# Antibody replacements against a DUF695 domain-containing protein

The target is a DUF695 domain-containing protein from Nocardioidaceae.

Target sequence (residues cited without a prefix): MTSLPPVHTQSDLLAVWRQLMEPLGFGGSSVWMLRIQPDRAVVPQVVEIAEVEGPPEPDLTESFAEVLRLLDQDDPGHAYAFLRSRPGTGTADHTDRAWAAFLYDAGRVAGVGVEVVHLATDADVVPLPLDEIGLGRTA

Starting Fv (heavy chain H: and light chain L:, each numbered sequentially): VH: QVQLQESGPGLVKPSETLSLTCAVSGYNLGLFQAWGWIRQPPGKGLEWIGSIYSNGETKYNPSLKSRVTISVDTSKNQFSLKLSSVTAADTAVYYCAGTLIHIRAALNWGQGTLVTVSS VL: QSVLTQPPSVSAAPGQKVTISCSGSSSVIGGDRLSWYQQLPGTAPKLLIYDSIQRLSGIPDRFSGSKSGTSATLGITGLQTGDEADYYCGTWDKNGAWVFGGGTKLEIK

Predicted structure:
Amino acid sequence: MTSLPPVHTQSDLLAVWRQLMEPLGFGGSSVWMLRIQPDRAVVPQVVEIAEVEGPPEPDLTESFAEVLRLLDQDDPGHAYAFLRSRPGTGTADHTDRAWAAFLYDAGRVAGVGVEVVHLATDADVVPLPLDEIGLGRTA
Amino acid sequence: QVQLQESGPGLVKPSETLSLTCAVSGYNLGLFQAWGWIRQPPGKGLEWIGSIYSNGETKYNPSLKSRVTISVDTSKNQFSLKLSSVTAADTAVYYCAGTLIHIRAALNWGQGTLVTVSS
Amino acid sequence: QSVLTQPPSVSAAPGQKVTISCSGSSSVIGGDRLSWYQQLPGTAPKLLIYDSIQRLSGIPDRFSGSKSGTSATLGITGLQTGDEADYYCGTWDKNGAWVFGGGTKLEIK
């Protein structure tokens, strides 16, 4: 199978997600996963976690982190790229940010690299960088 | 701008193998999804023959499974259908079609090619 | 026999509205991921609606989809003579097999 273009920057990753998610228009909410090899080639397999309409349950972080850790044990040094897709044209909402925070947190707990999380809506594909989703941070 | 085009013989003799190729342009096969073959006997509905997925896995219509092989050639950006031991019942318009990952539907279709099974 | 059931035909006059139904078991339809295709005479099928309600870019808004339980509906308003075609619903079952309904012929009087 021919691989997707290599991912060195956030712009590269955004371009990959746009190729995969266009044409836009979503009937339900999903989280999608790509894996990126140590040489930055994208594994040509996309995993969908469908029917994730509400925010993630807080107690799932450890379970999901264990899945990521097992994947990393089988293929060490891979990075993980996630995208949330959902219906609607509005900019990121509380649920979108909660999913991004969960995915970043699961990666941290698992000890694997998580690339910038993206959001695909009926209008656009946009990044959700960790420093812009600061839910649960004290100030 | 994705284009699919079927090619192959339009006439096949009974008991022989029907062989078709779908050429894909404007899209790299490695960026996808699933690619499939669908046929339509004259005056009848659409019948899925089988498909090949990005992970290399194939799925075939159970009624045809013993006679069908679908394969891909990524260096030529093509995929193919072989249907063995054909009879007049296999006369149909044959379409290739492709999907994107989040659209679980046949988004891109070829124009179709009529294959007639006749002596 | 198709596991997705459609009426064999519907008819209406230009400018009118028509609906075409598609039904199946929950094991076939699964979630809400049903598609609709238009096949004009002598041409390949063309995707109109996916995920039960999502209109593909470039499809006029007089085409719409809806779903209730294990049933889905394609609605066409403002009928034009160029809408005379066969319409198919389709889905991917839980095993990845592609499933099509038997088709509905729309005749414009």

All structures and binding outcomes here are computed predictions rather than measurements.

## H:N28R + H:S54T

What follows from arginine at H:28 in CDR-H1 and threonine at H:54 in CDR-H2?

The design ranks lower, so the starting Fv remains the baseline. H:N28 rests against T2, while H:S54 only grazes M1 and P44. The variant cannot be placed reliably on the target, so its contacts offer no explanation.

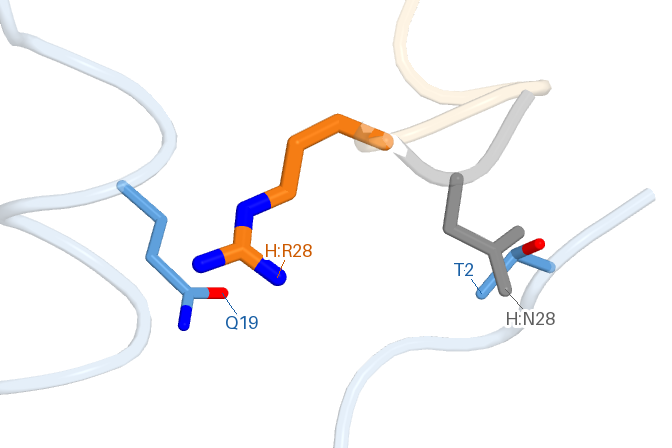
H:N28R is shown near T2 and Q19, with the old side chain gray, the new one orange and target residues blue. Each close-up shows one of several predicted models, with close polar atoms joined by dashes; the discussion ignores those that don't recur across predictions.

## L:Q54V

How does valine compare with glutamine at L:54 in CDR-L2?

Predicted affinity rises sharply, and L:Q54V enters the baseline. Glutamine hydrogen-bonds to the F26 backbone, whereas valine lies against G25. Elsewhere, H:L107 gains contact with P23. Glycine leaves its backbone exposed, and a compact nonpolar group may fit that surface better than a flexible amide.

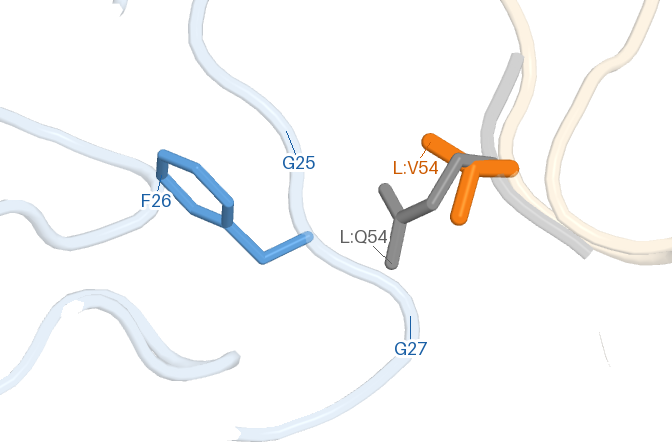
L:Q54V appears beside target G25, F26 and G27.

## H:N28L

What does leucine do at H:28 in CDR-H1?

This variant is predicted to bind worse and is dropped. Asparagine touches T2 and S3 and hydrogen-bonds to the T2 backbone. Leucine keeps only the S3 contact, and H:L107 loses P23. The missing hydrogen bond, which a hydrocarbon side chain cannot make, may contribute.

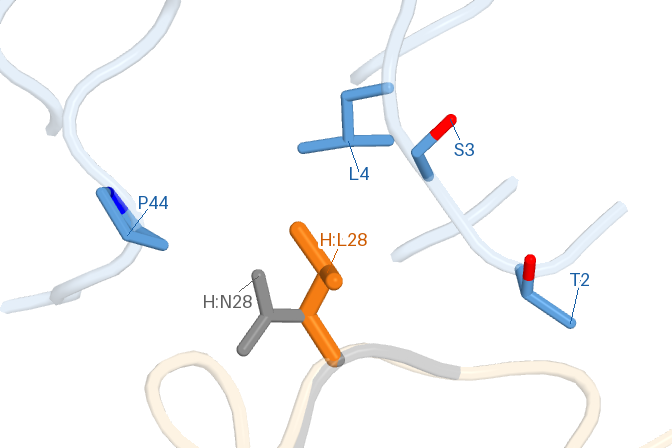
H:N28L is shown with target T2, S3, L4 and P44, the old binder overlaid on the new pose.

## H:F32T + L:R33T

What if threonine replaces both H:F32 in CDR-H1 and L:R33 in CDR-L1?

Predicted affinity falls steeply, and the baseline stands. The variant has no dependable pose. Threonine cannot reproduce the salt bridge from L:R33 to E48. H:F32 has no consistent target contact, though its ring might support the loop. Either replacement could be responsible.

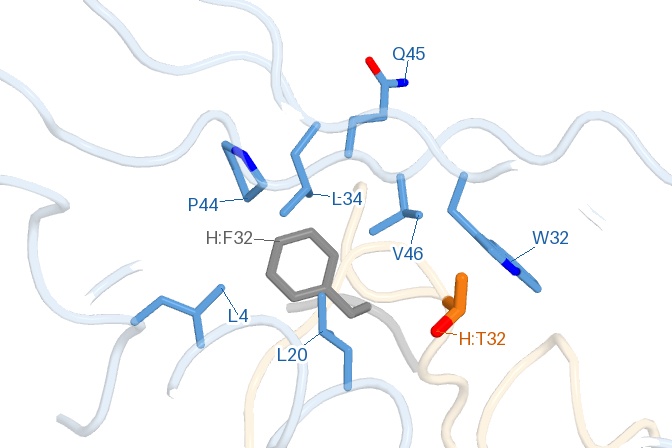
H:F32T is overlaid on the earlier pose near target L4, L20, W32 and V46.

## H:I101P

How does proline fare at H:101 in CDR-H3?

The replacement is expected to enhance affinity and is kept. Both isoleucine and proline sit against the hydrophobic W32 and V46. Meanwhile, P23 gains contact with L:L56 and loses it with H:L100. Proline may preserve the nonpolar fit while restraining the loop in a useful shape.

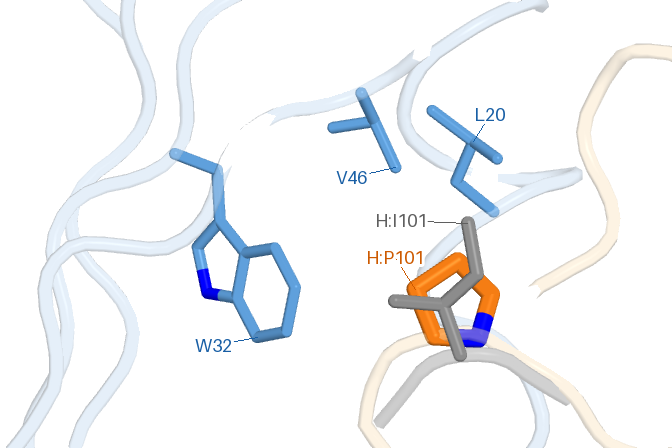
H:I101P is drawn with target L20, W32 and V46.

## H:G26A + H:P101V

What comes of alanine at H:26 in CDR-H1 with valine at H:101 in CDR-H3?

The pair ranks lower and is set aside. Neither residue at H:26 steadily engages the target. Valine retains W32 and V46 and adds L20, and L:V54 reaches F26, but H:L107 and L:L56 both lose P23. Removing proline may alter how the loop sits, although the alanine's effect is not isolated.

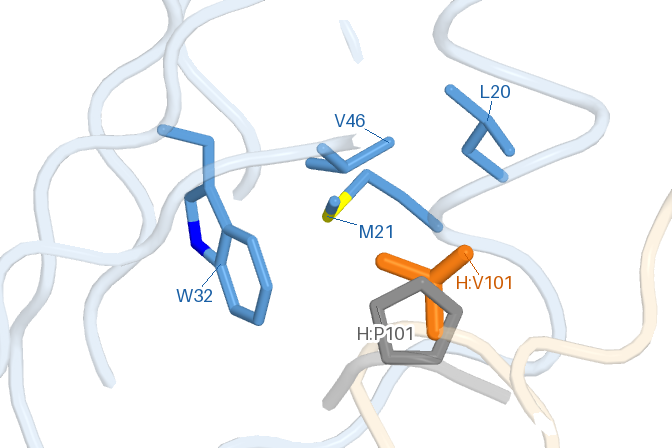
H:P101V appears among target L20, M21, W32 and V46.

## L:L56Y

How does an aromatic ring at L:56 in CDR-L2 affect the design?

It is expected to reduce affinity, so leucine stays. Both side chains lie against P23, and the contacts do not explain the difference. Tyrosine may be too bulky or polar here.

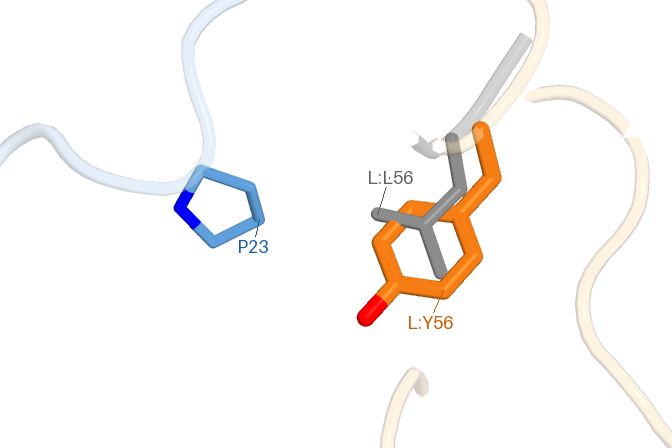
L:L56Y is shown beside target P23.

## H:H102M

What happens with methionine at H:102 in CDR-H3?

The design is predicted to bind far worse, and histidine is retained. Histidine hydrogen-bonds to the backbone of L20, M21 and P23 while nestling against M21, F26 and W32. The methionine variant yields no trustworthy pose. Its flexible thioether probably cannot substitute for a flat ring that both packs and forms hydrogen bonds.

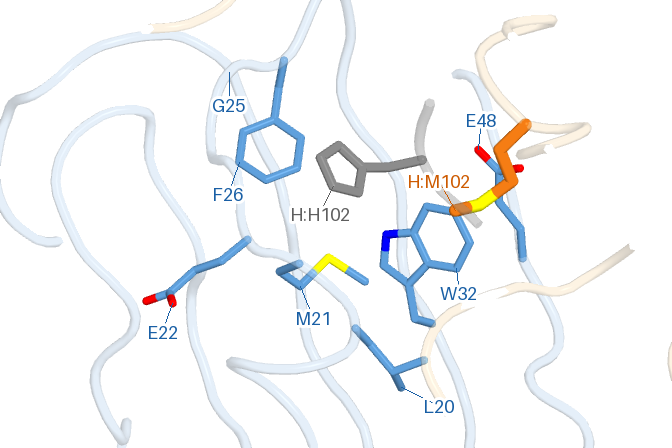
H:H102M is overlaid on the earlier pose near target L20, M21, F26 and W32.

## H:G26S + H:G30H

What if two CDR-H1 glycines become serine and histidine?

Predicted affinity falls, leaving the baseline unchanged. H:S26 brushes T2 where glycine makes no lasting contact, and H:H30 turns a faint contact with P44 into fuller packing. These gains do not account for the result; the loop may need glycine's flexibility at one or both sites.

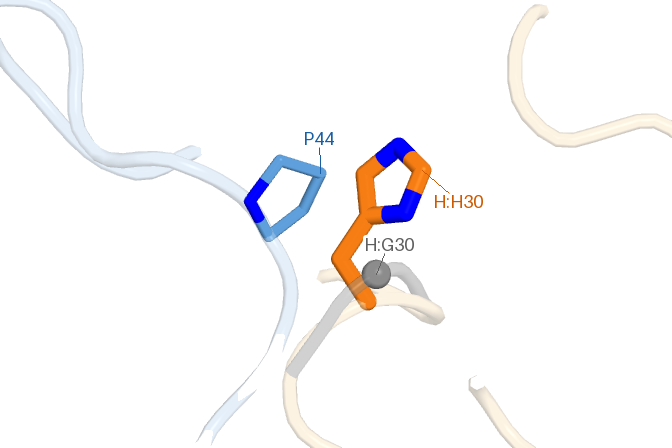
H:G30H is drawn next to target P44.

## H:Y27R

How does arginine compare with tyrosine at H:27 in CDR-H1?

Predicted affinity is about the same, and the baseline keeps tyrosine. Its ring leans on Q19, whereas arginine hydrogen-bonds to that residue's backbone. One interaction may roughly compensate for the other.

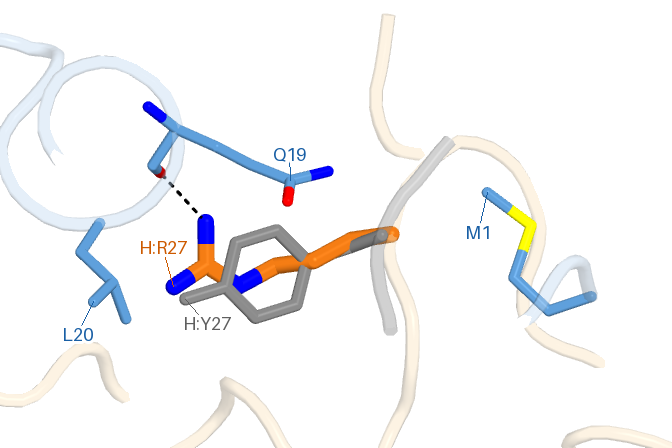
H:Y27R appears with target M1, Q19 and L20.

## H:N28T + H:P101L

What results from threonine at H:28 in CDR-H1 and leucine at H:101 in CDR-H3?

The variant ranks far lower and is discarded. H:N28 contacts L4 in this baseline, while threonine only skims T2. Leucine meets W32 and V46, as proline does. Reduced CDR-H1 packing, a less restrained CDR-H3 or both could explain the drop.

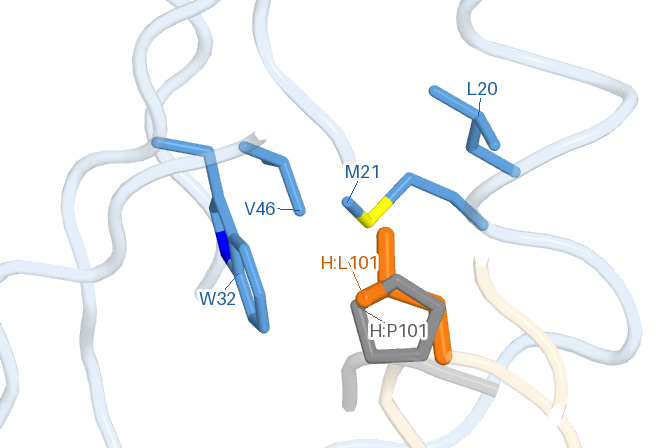
H:P101L is shown among target L20, M21, W32 and V46.

## L:R33W

What is the effect of tryptophan at L:33 in CDR-L1?

The design is predicted to bind worse, so arginine remains. By now L:R33 has only marginal contact with E48, and tryptophan makes no stable target contact. Even without a close salt bridge, a positive charge near that carboxylate may help.

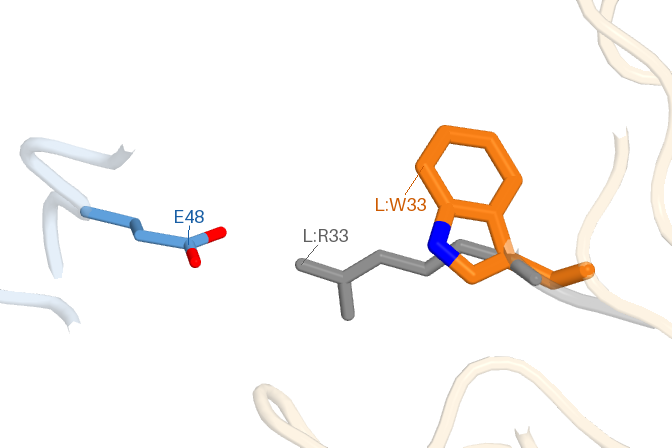
L:R33W is drawn with target E48.

## H:Y27I + H:R104P

What about isoleucine at H:27 in CDR-H1 alongside proline at H:104 in CDR-H3?

Together they are expected to reduce affinity, and neither is kept. Isoleucine preserves the Q19 contact, but proline gives up the salt bridge from H:R104 to E48 and finds no steady partner. The binder shifts: L:V54 meets F26, and L:S57 contacts L24 with a hydrogen bond between their backbones. The lost charge pair is a plausible cause, though not an isolated one.

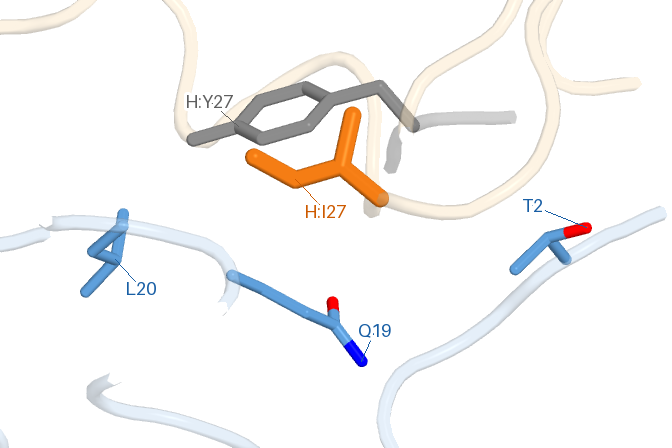
H:Y27I appears near target T2, Q19 and L20.

## H:N28L + H:L100K

How does leucine at H:28 in CDR-H1 fare when paired with lysine at H:100 in CDR-H3?

Predicted affinity rises, and both join the baseline. H:L28 spreads across T2, S3 and L4, where asparagine meets only L4. H:L100 lightly touches Q19, L20, E22 and P23, whereas lysine hydrogen-bonds to the Q19 and E22 backbone. Its long reach and terminal amino group suit exposed carbonyls. Since H:N28L alone ranks lower on an earlier baseline, lysine may drive the gain, but it is never tested alone.

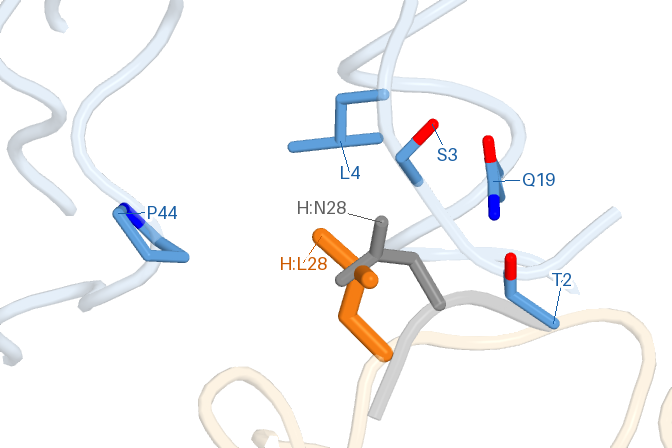
H:N28L is shown with target T2, S3, L4, Q19 and P44.

## H:L31S + H:Q33R

What do serine at H:31 and arginine at H:33 bring to CDR-H1?

The design ranks higher and becomes the baseline. H:L31 lies against L4, L20 and P44, while the smaller serine meets Q19. H:Q33 has no regular partner, and arginine just reaches E48. The pose moves, giving H:L28 contact with P5 and a backbone hydrogen bond to Q19, and bringing H:L29 against T2. Serine may let the loop resettle, and arginine may add charge attraction; their shares cannot be separated.

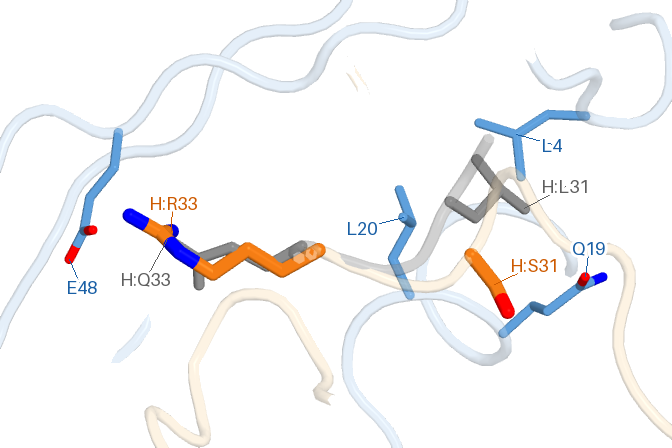
H:L31S + H:Q33R is shown with target L4, Q19, L20 and E48, the old binder overlaid on the new pose.

## L:Q54V + H:I101P + H:N28L + H:L100K + H:L31S + H:Q33R

The best design overall carries these replacements. It has a confidently modelled interface and is predicted to bind far better than the starting Fv.

Final sequence: VH: QVQLQESGPGLVKPSETLSLTCAVSGYLLGSFRAWGWIRQPPGKGLEWIGSIYSNGETKYNPSLKSRVTISVDTSKNQFSLKLSSVTAADTAVYYCAGTKPHIRAALNWGQGTLVTVSS VL: QSVLTQPPSVSAAPGQKVTISCSGSSSVIGGDRLSWYQQLPGTAPKLLIYDSIVRLSGIPDRFSGSKSGTSATLGITGLQTGDEADYYCGTWDKNGAWVFGGGTKLEIK

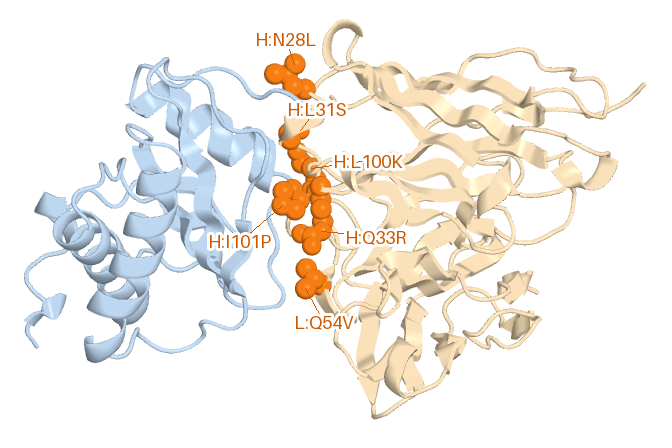
The whole complex shows the target in pale blue, the binder in pale orange and the side chains changed from the start as orange spheres.

## What the predictions favor

The predictions favor an interface centered on CDR-H3. At H:101 they prefer proline against L20, W32 and V46. At H:102 they prefer histidine, which combines ring packing with hydrogen bonds to the target backbone. Paired trials also support long, basic side chains at H:100, by the Q19 backbone, and H:104, by E48.

Around P23 and G25, aliphatic side chains fare well: L:V54 covers G25 alongside the hydrogen-bonding L:Y50, while L:L56, H:I103 and H:L107 surround P23. CDR-H1 covers the target's N-terminal stretch and Q19. There H:27 accepts tyrosine or arginine, and H:L28, H:S31 and H:R33 are favored only in the combinations tried.

The predictions argue against methionine at H:102, tyrosine at L:56 and removing positive charge near E48. Less directly, they discourage valine or leucine at H:101 and replacing the CDR-H1 glycines, even when doing so adds contacts.